A binder for this site on Darcynin 1, a protein from Pseudomonadota, has to cover a surface where aliphatic and aromatic side chains lie among lysine, arginine and acidic residues. The chemical problem is to bury the nonpolar parts without leaving charges or backbone polar groups cut off from both water and a partner. All structures and effects on binding here are computational predictions and have not been measured experimentally.

Target sequence: MSQRHTFFMMLRSAADWLKLGRAERQRFLAEQVRPVFARYPAVTMRFYDAEAFSGRCTDIAVFETTDLKAYTFLIDGLRDTPFFSHPYFEVLDIVPAVEEGYVAYDRAHGVSADGAGGD

Starting binder, 81 residues: GDDDREELSELLDALLDSESAEELEEAYKDLKKYYKRILKRQKKELGDTKKGKWWARFKQWLLKAFENYYLFQMALFEAAS

Predicted complex (target, then binder):
């Protein structure tokens, strides 16, 4: 039973990140961040530039995987890079979600052909 | 360390491979004990430094994610039972 898990990570870019030039940011991501993702290919991430609403967040990172163990170790790896440890980005919140949870819920409830699955 | 990582891997396998509400609840309790111990050790090693507080927050967010997984999966087990 493979469930797709999504984690919406709300971020605020730190002043030190804003001071970097574009080339320096690109080099940092390629050398320090991308290798962590390469170790955990079961996790994809999309990064969204978000204008702060009432100054809350500057960016949203959306992680998706069917492998929560890979997600856990990916996050631990990223935490050890300057992305989070300097930090270049501060985590404001992480919202875990299950894609189309209705499908899994409906399948579990609507496919009870046996009727003997009581407590 | 490497021992901590292997222990976490085994705990996560137990959680994610659970086949019943009882197995899920036990695995989740064990995972909570693990993170509680790790957070206590981290506080001892790093104290109240900014780095220590920051990493404690990360571990708490991971534990919150697993709590949400536990609650969602428990609801599925209860529906299938």
């Amino acid at each position: 039973m493979s469930q797709r898990h999504t984690f919406f990570m709300m971020l605020r870019s730190a002043a030190d990140w804003l001071k970097l030039g574009r080339a320096e940011r690109q080099r940092f991501l390629a050398e320090q961040v991308r290798p962590v993702f390469a170790r955990y290919p079961a996790v994809t991430m999309r990064f969204y530039d978000a204008e702060a609403f009432s100054g809350r967040c500057t960016d949203i990172a959306v992680f998706e995987t069917t492998d929560l163990k890979a997600y856990t170790f990916l996050i631990d790896g990223l935490r050890d890079t300057p992305f989070f440890s300097h930090p270049y980005f501060e985590v404001l919140d992480i919202v875990p979600a299950v894609e189309e949870g209705y499908v899994a819920y409906d399948r579990a409830h609507g496919v009870s052909a046996d009727g003997a699955g009581g407590d | 360390g490497d021992d901590d990582r292997e222990e976490l891997s085994e705990l996560l396998d137990a959680l994610l491979d659970s086949e019943s509400a009882e197995e899920l609840e036990e695995a989740y309790k064990d995972l909570k004990k693990y993170y509680k111990r790790i957070l206590k050790r981290q506080k001892k090693e790093l104290g109240d430094t900014k780095k220590g507080k920051w990493w404690a927050r990360f571990k708490q967010w991971l534990l919150k994610a697993f709590e949400n997984y536990y609650l969602f999966q428990m609801a599925l087990f209860e529906a299938a039972s």

The binder's helix 1 lies against the target helix bearing Leu68, Lys69 and Phe73, while its helix 3 runs across the target's strands and neighboring helices.

The first mutant has glutamate in place of Ser9, a helix 1 residue that hydrogen-bonds to target Lys69 and rests against Phe73. Our model suggests that the mutation has little effect on recognition of the target. Glu9 keeps the ring contact and forms a salt bridge with Lys69, probably trading one polar interaction for another of similar worth. The starting design stays.

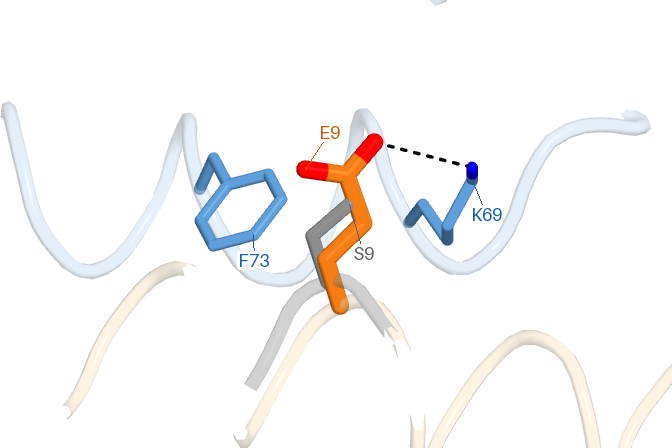
Glutamate (orange) in place of binder Ser9 (gray), with target Lys69 and Phe73 in blue. Throughout, dashed lines are the polar contacts of just the one model drawn; a bond that most other predictions lack is treated as absent in the text.

The next mutant has phenylalanine in place of Trp55, which lies against target Arg79 from helix 3. It is predicted to bind more strongly than the starting design. Phe55 still meets Arg79, and binder Leu62 gains contact with target Thr72. A smaller side chain may let the helix settle more comfortably. The mutation is carried forward.

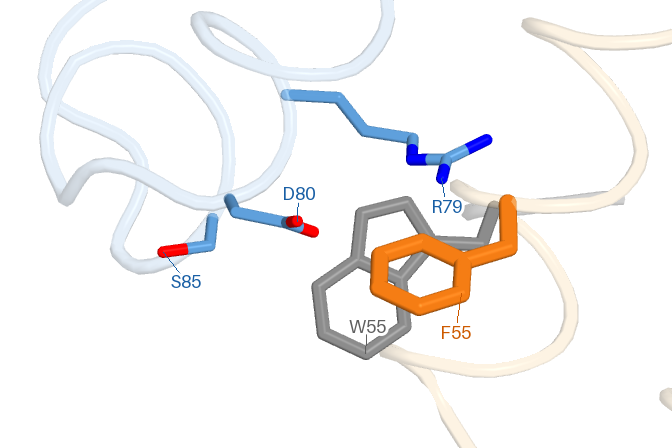
Phenylalanine in place of binder Trp55, with target Arg79, Asp80 and Ser85.

Glutamate in place of Ser9 is tried on this new background, where the serine hydrogen-bonds to target Lys69. It likely leaves complex formation about the same. Glu9 lies along Lys69 and pairs with its charge, while binder Leu76 loses contact with target Ala108. Ser9 is retained.

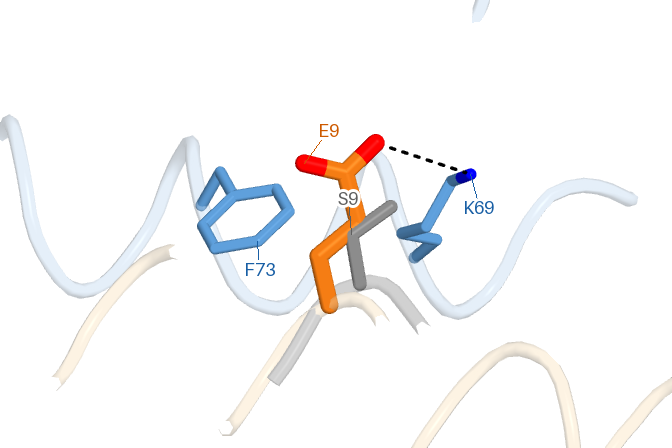
Glutamate in place of binder Ser9, with target Lys69 and Phe73.

Lys64, on binder helix 3, only grazes target Asp93, Ile94 and Pro96. With phenylalanine in its place, the binder is expected to bind about as well as before. The ring finds no lasting partner on the target, and binder Phe58 loses contact with target Ile75. This position seems poorly placed to bury extra nonpolar surface, and the lysine stays.

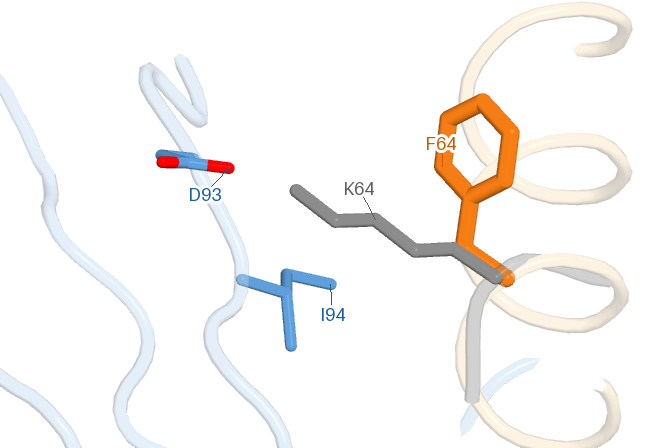
Phenylalanine in place of binder Lys64, with target Asp93 and Ile94.

In binder helix 1, Arg5 hydrogen-bonds to target Tyr40 and leans on Phe73. Isoleucine in place of Arg5 strongly disfavors binding in the model. No reliable arrangement of the complex emerges, so there are no new contacts to interpret. A short, branched hydrocarbon has neither arginine's reach nor its hydrogen-bond donors, which may be needed to position this helix. The mutation is dropped.

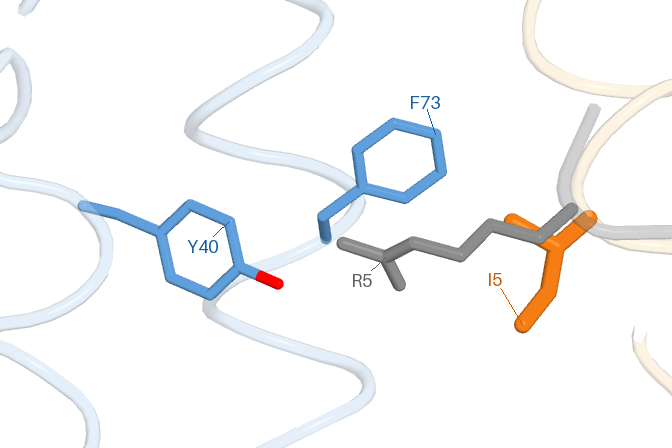
Isoleucine in place of binder Arg5, with target Tyr40 and Phe73.

Farther along helix 1, Leu16 touches target Leu68. If the binder takes on glutamate in place of Leu16, its engagement with the target will likely be impaired. Glu16 still touches Leu68 and hydrogen-bonds to its backbone, but sits close to target Asp67. Binder Leu62, Phe72 and Leu76 lose contacts, although Trp61 gains one with target Leu92. Repulsion between the carboxylates may outweigh the new hydrogen bond, and Leu16 stays.

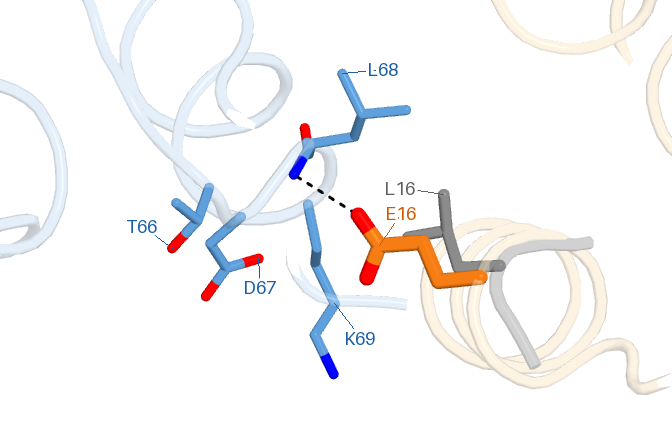
Glutamate in place of binder Leu16, with target Thr66, Asp67, Leu68 and Lys69.

Another mutant puts leucine in place of Asn68, a binder helix 3 residue resting on target Pro96. Our model suggests that this enhances recognition of the target. The leucine covers both Pro96 and Ala97, a nonpolar stretch of strand that probably suits a hydrocarbon better than an amide, which is costly to strip of water. This mutant becomes the best design so far.

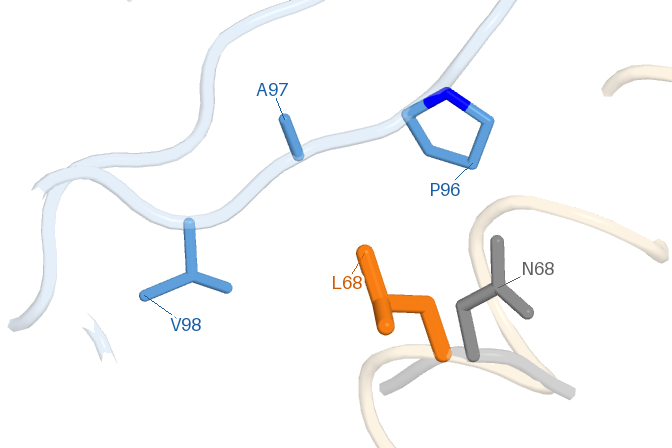
Leucine in place of binder Asn68, with target Pro96, Ala97 and Val98.

Asparagine in place of Phe66 changes a helix 3 residue that contacts target Thr72. The mutant is predicted to bind less strongly than the best design so far. Asn66 only brushes target Leu68, and binder Trp54 loses its hydrogen bond to the target's Phe84 backbone and its contact with Val91. The small amide probably leaves unfilled the space that the ring occupies. Phe66 is kept.

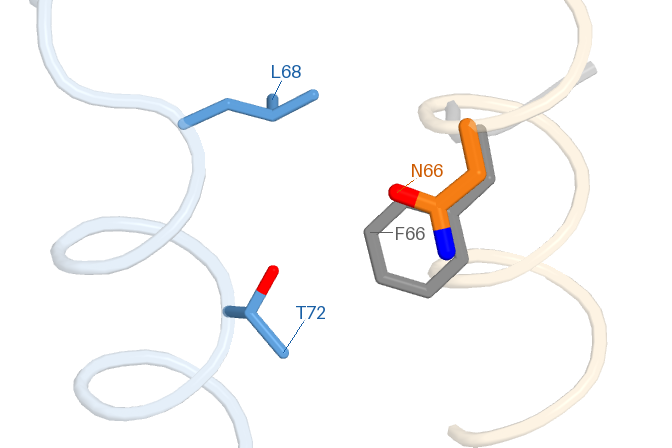
Asparagine in place of binder Phe66, with target Leu68 and Thr72.

Glutamate in place of Ser9 returns, now in a binder carrying Phe55 and Leu68, with the serine still hydrogen-bonded to target Lys69. Complex formation is likely to be essentially unaffected. Glu9 makes a salt bridge with Lys69 and touches Phe73. Elsewhere, binder Leu68 reaches target Val98, while binder Trp54 lets go of target Phe84. The salt bridge again seems to offer no net advantage, and serine stays.

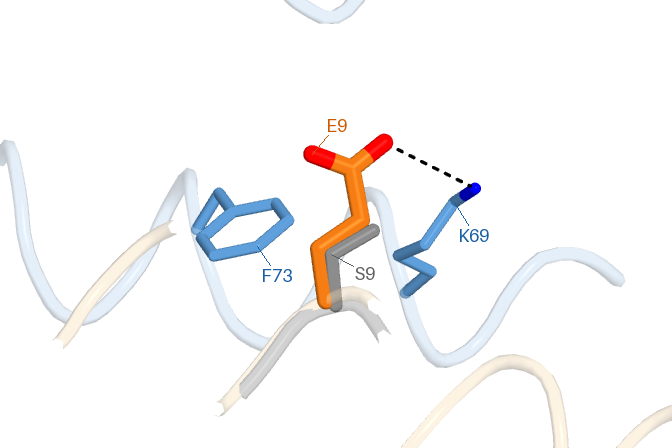
Glutamate in place of binder Ser9, shown beside target Lys69 and Phe73.

Asp13, on binder helix 1, forms a salt bridge with target Lys69. With glutamate in place of Asp13, the binder is expected to bind the target less well. The salt bridge persists, so the contacts do not explain the result, though a longer, more flexible side chain may cost more to hold still. Asp13 is retained.

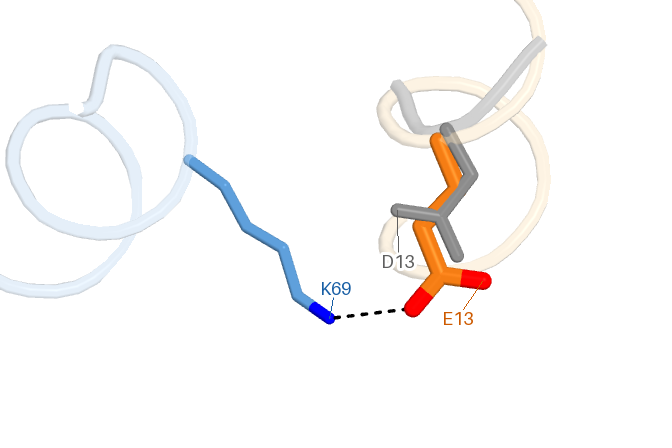
Glutamate in place of binder Asp13, with target Lys69.

Binder Phe55 now rests against target Arg79 and Ser85. Aspartate in place of Phe55 has a roughly neutral influence on predicted binding. Asp55 gives up Ser85 but stays against Arg79 and forms a salt bridge with it, which may compensate for the missing ring. The position apparently does not need an aromatic residue, but the best design so far keeps Phe55.

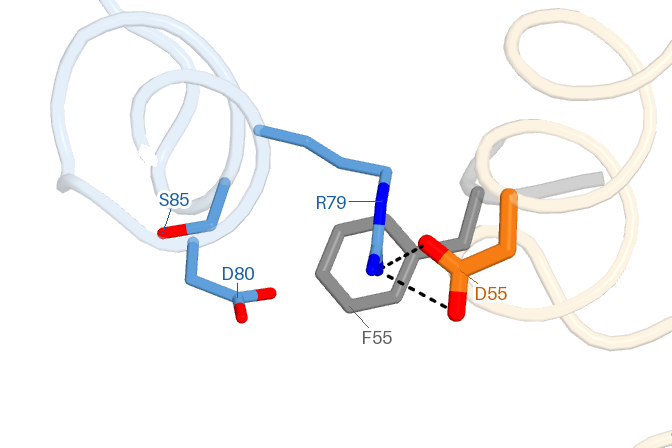
Aspartate in place of binder Phe55, with target Arg79, Asp80 and Ser85.

Its neighbor Trp54 hydrogen-bonds to the backbone of target Phe84 and contacts Phe84, Glu90 and Val91. If the binder takes on isoleucine in place of Trp54, its engagement with the target will likely be enhanced. Ile54 exchanges all those interactions for contact with target Ser85, so the contacts alone do not account for the gain. A compact nonpolar side chain may fit more easily here than the bulky indole. Ile54 is carried forward.

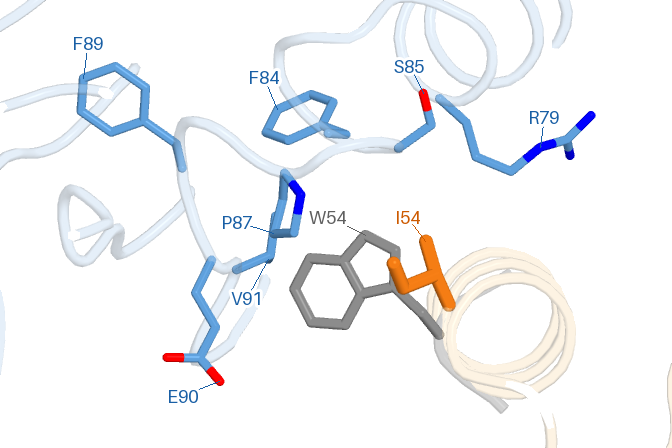
Isoleucine in place of binder Trp54, with target residues including Phe84, Ser85, Glu90 and Val91.

A double mutant combines phenylalanine in place of Tyr28, a helix 2 residue with no persistent target contact, and lysine in place of Ile54, which touches target Ser85. Our model suggests that the pair hinders recognition of the target. Phe28 likewise makes no lasting contact, while Lys54 hydrogen-bonds to the backbone of target Phe84. Binder Arg57 loses its hydrogen bond to the target's Val91 backbone, and binder Phe66 gains contact with target Leu68. Lysine is the likelier cause because it sits at the interface, but the effects cannot be separated. Neither mutation is kept.

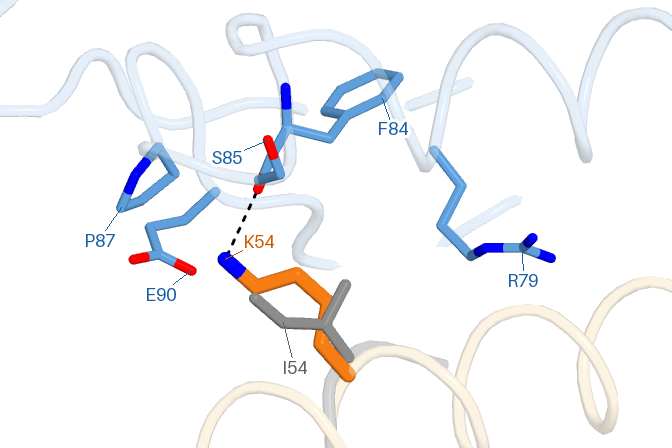
Lysine in place of binder Ile54, with target Arg79, Phe84, Ser85, Pro87 and Glu90.

Tyrosine in place of Phe58 adds a hydroxyl to a helix 3 ring that sits among target Ile75, Arg79, Phe84 and Val91. The mutant is computed to bind less strongly than the best design so far. Tyr58 has the same neighbors, but the salt bridge between binder Lys59 and target Asp76 is lost. Burying a hydroxyl without a partner in this largely nonpolar pocket is probably costly. Phe58 stays.

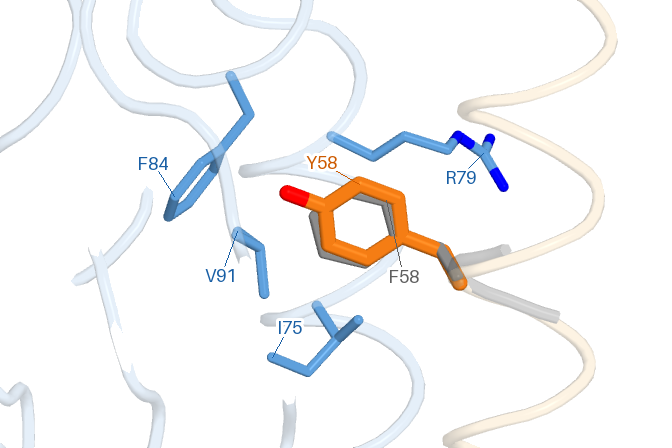
Tyrosine in place of binder Phe58, with target Ile75, Arg79, Phe84 and Val91.

Two helix 3 mutations come together next: glutamine in place of Leu62, which contacts target Tyr71, Thr72 and Ile75, and glutamate in place of Phe72, which contacts target Gln3, Val98, Gly101 and Ala104. The pair likely favors complex formation. Gln62 hydrogen-bonds to target Asp76, whereas Glu72 only skims target Val98. Binder Ala65 and Phe66 gain contacts with target Pro96 and Leu68, respectively, and binder Leu68 loses target Ala97. The hydrogen bond and a reseating of the helix may outweigh the lost nonpolar contacts, but neither mutation can be credited alone. Both are carried forward.

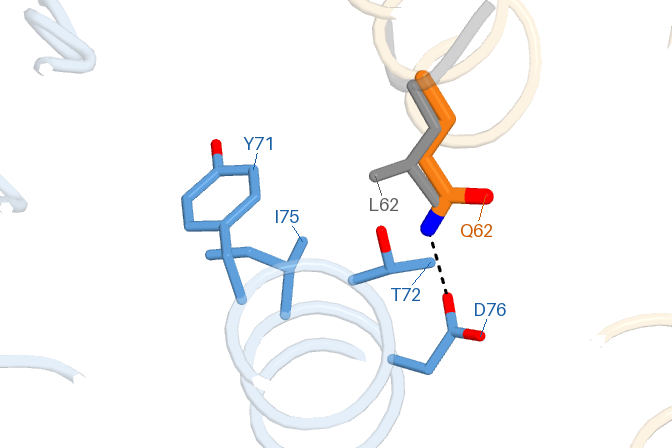
Glutamine in place of binder Leu62, with target Tyr71, Thr72, Ile75 and Asp76.

Trp61, on binder helix 3, lies along the target strand from Val91 to Ile94 and hydrogen-bonds to Asp93. With arginine in place of Trp61, the binder is expected to bind far worse. Arg61 forms a salt bridge with Asp93, hydrogen-bonds to the Leu92 backbone and touches Ile94, and binder Lys50 and Gln62 also gain contacts. These additions apparently cannot replace the broad, flat cover that the indole gives the strand. Trp61 is retained.

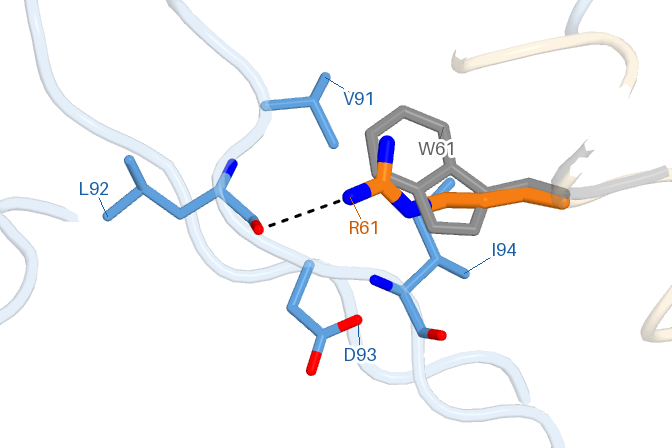
Arginine in place of binder Trp61, with target Val91, Leu92, Asp93 and Ile94.

In the best design so far, Ile54 sits against target Arg79 and Ser85. Glutamate in place of Ile54 disfavors binding in the model. Glu54 makes no stable target contact, even with the oppositely charged Arg79. Binder Phe55 also parts from that arginine, and binder Ala65 from target Pro96. The carboxylate probably prefers water, leaving this patch uncovered. Ile54 stays.

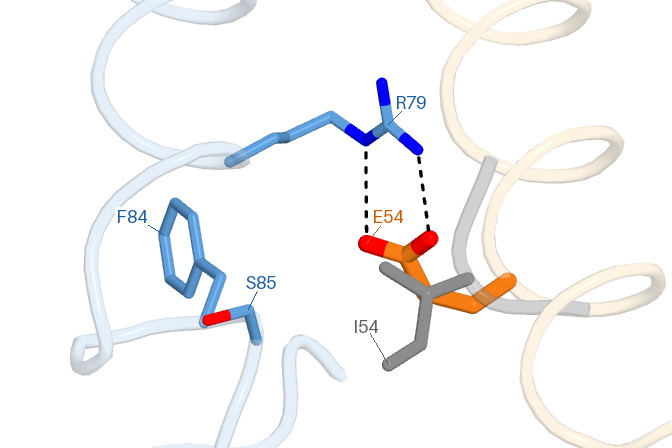
Glutamate in place of binder Ile54, with target Arg79, Phe84 and Ser85.

Binder Glu72 makes only glancing contact with target Val98. If the binder takes on aspartate in place of Glu72, its engagement with the target will likely be preserved. Asp72 is just as marginal a neighbor of Val98, which may be why the length of the acid matters so little. Glu72 is kept.

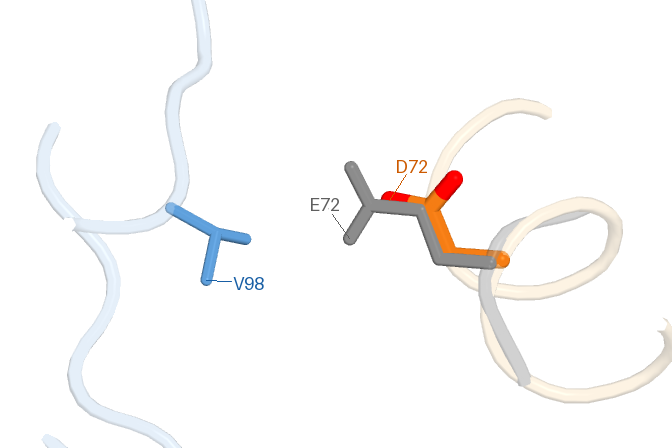
Aspartate in place of binder Glu72, with target Val98.

The best design overall has isoleucine in place of Trp54, phenylalanine in place of Trp55, glutamine in place of Leu62, leucine in place of Asn68 and glutamate in place of Phe72. It is predicted to bind far better than the starting design, and its interface is modeled with confidence.

Final sequence: GDDDREELSELLDALLDSESAEELEEAYKDLKKYYKRILKRQKKELGDTKKGKIFARFKQWQLKAFELYYLEQMALFEAAS

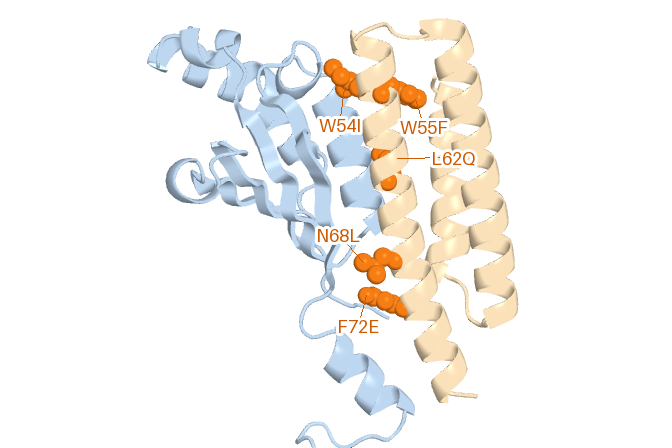
The whole final complex, with the target pale blue, the binder pale orange and the side chains that differ from the start as orange spheres.

The predictions favor a binder whose helix 3 presents aromatic rings at the center of the site: Trp61 over the target strand from Val91 to Ile94, Phe58 among target Ile75, Phe84 and Val91, and Phe66 near target Leu68. On either side, they favor aliphatic residues, with isoleucine at binder position 54 beside target Ser85 and leucine at binder position 68 over target Pro96. Binder position 55, facing target Arg79, does better with something smaller than tryptophan, and phenylalanine and aspartate serve about equally. Binder Gln62, which reaches target Asp76, is favored together with an acid at position 72, though their separate contributions are unknown.

On helix 1, the predictions favor keeping Arg5 against target Tyr40 and Phe73, the short Asp13 paired with target Lys69, and Leu16 against target Leu68. They give no reward for glutamate at binder position 9 or phenylalanine at 64. They argue against an acid at binder position 16, near target Asp67, against an acid and possibly any charge at 54, and against a hydroxyl at 58 or a small amide at 66. The largest predicted penalties come from exchanging binder Arg5 for a short hydrocarbon and binder Trp61 for a charged side chain, even one that makes a salt bridge.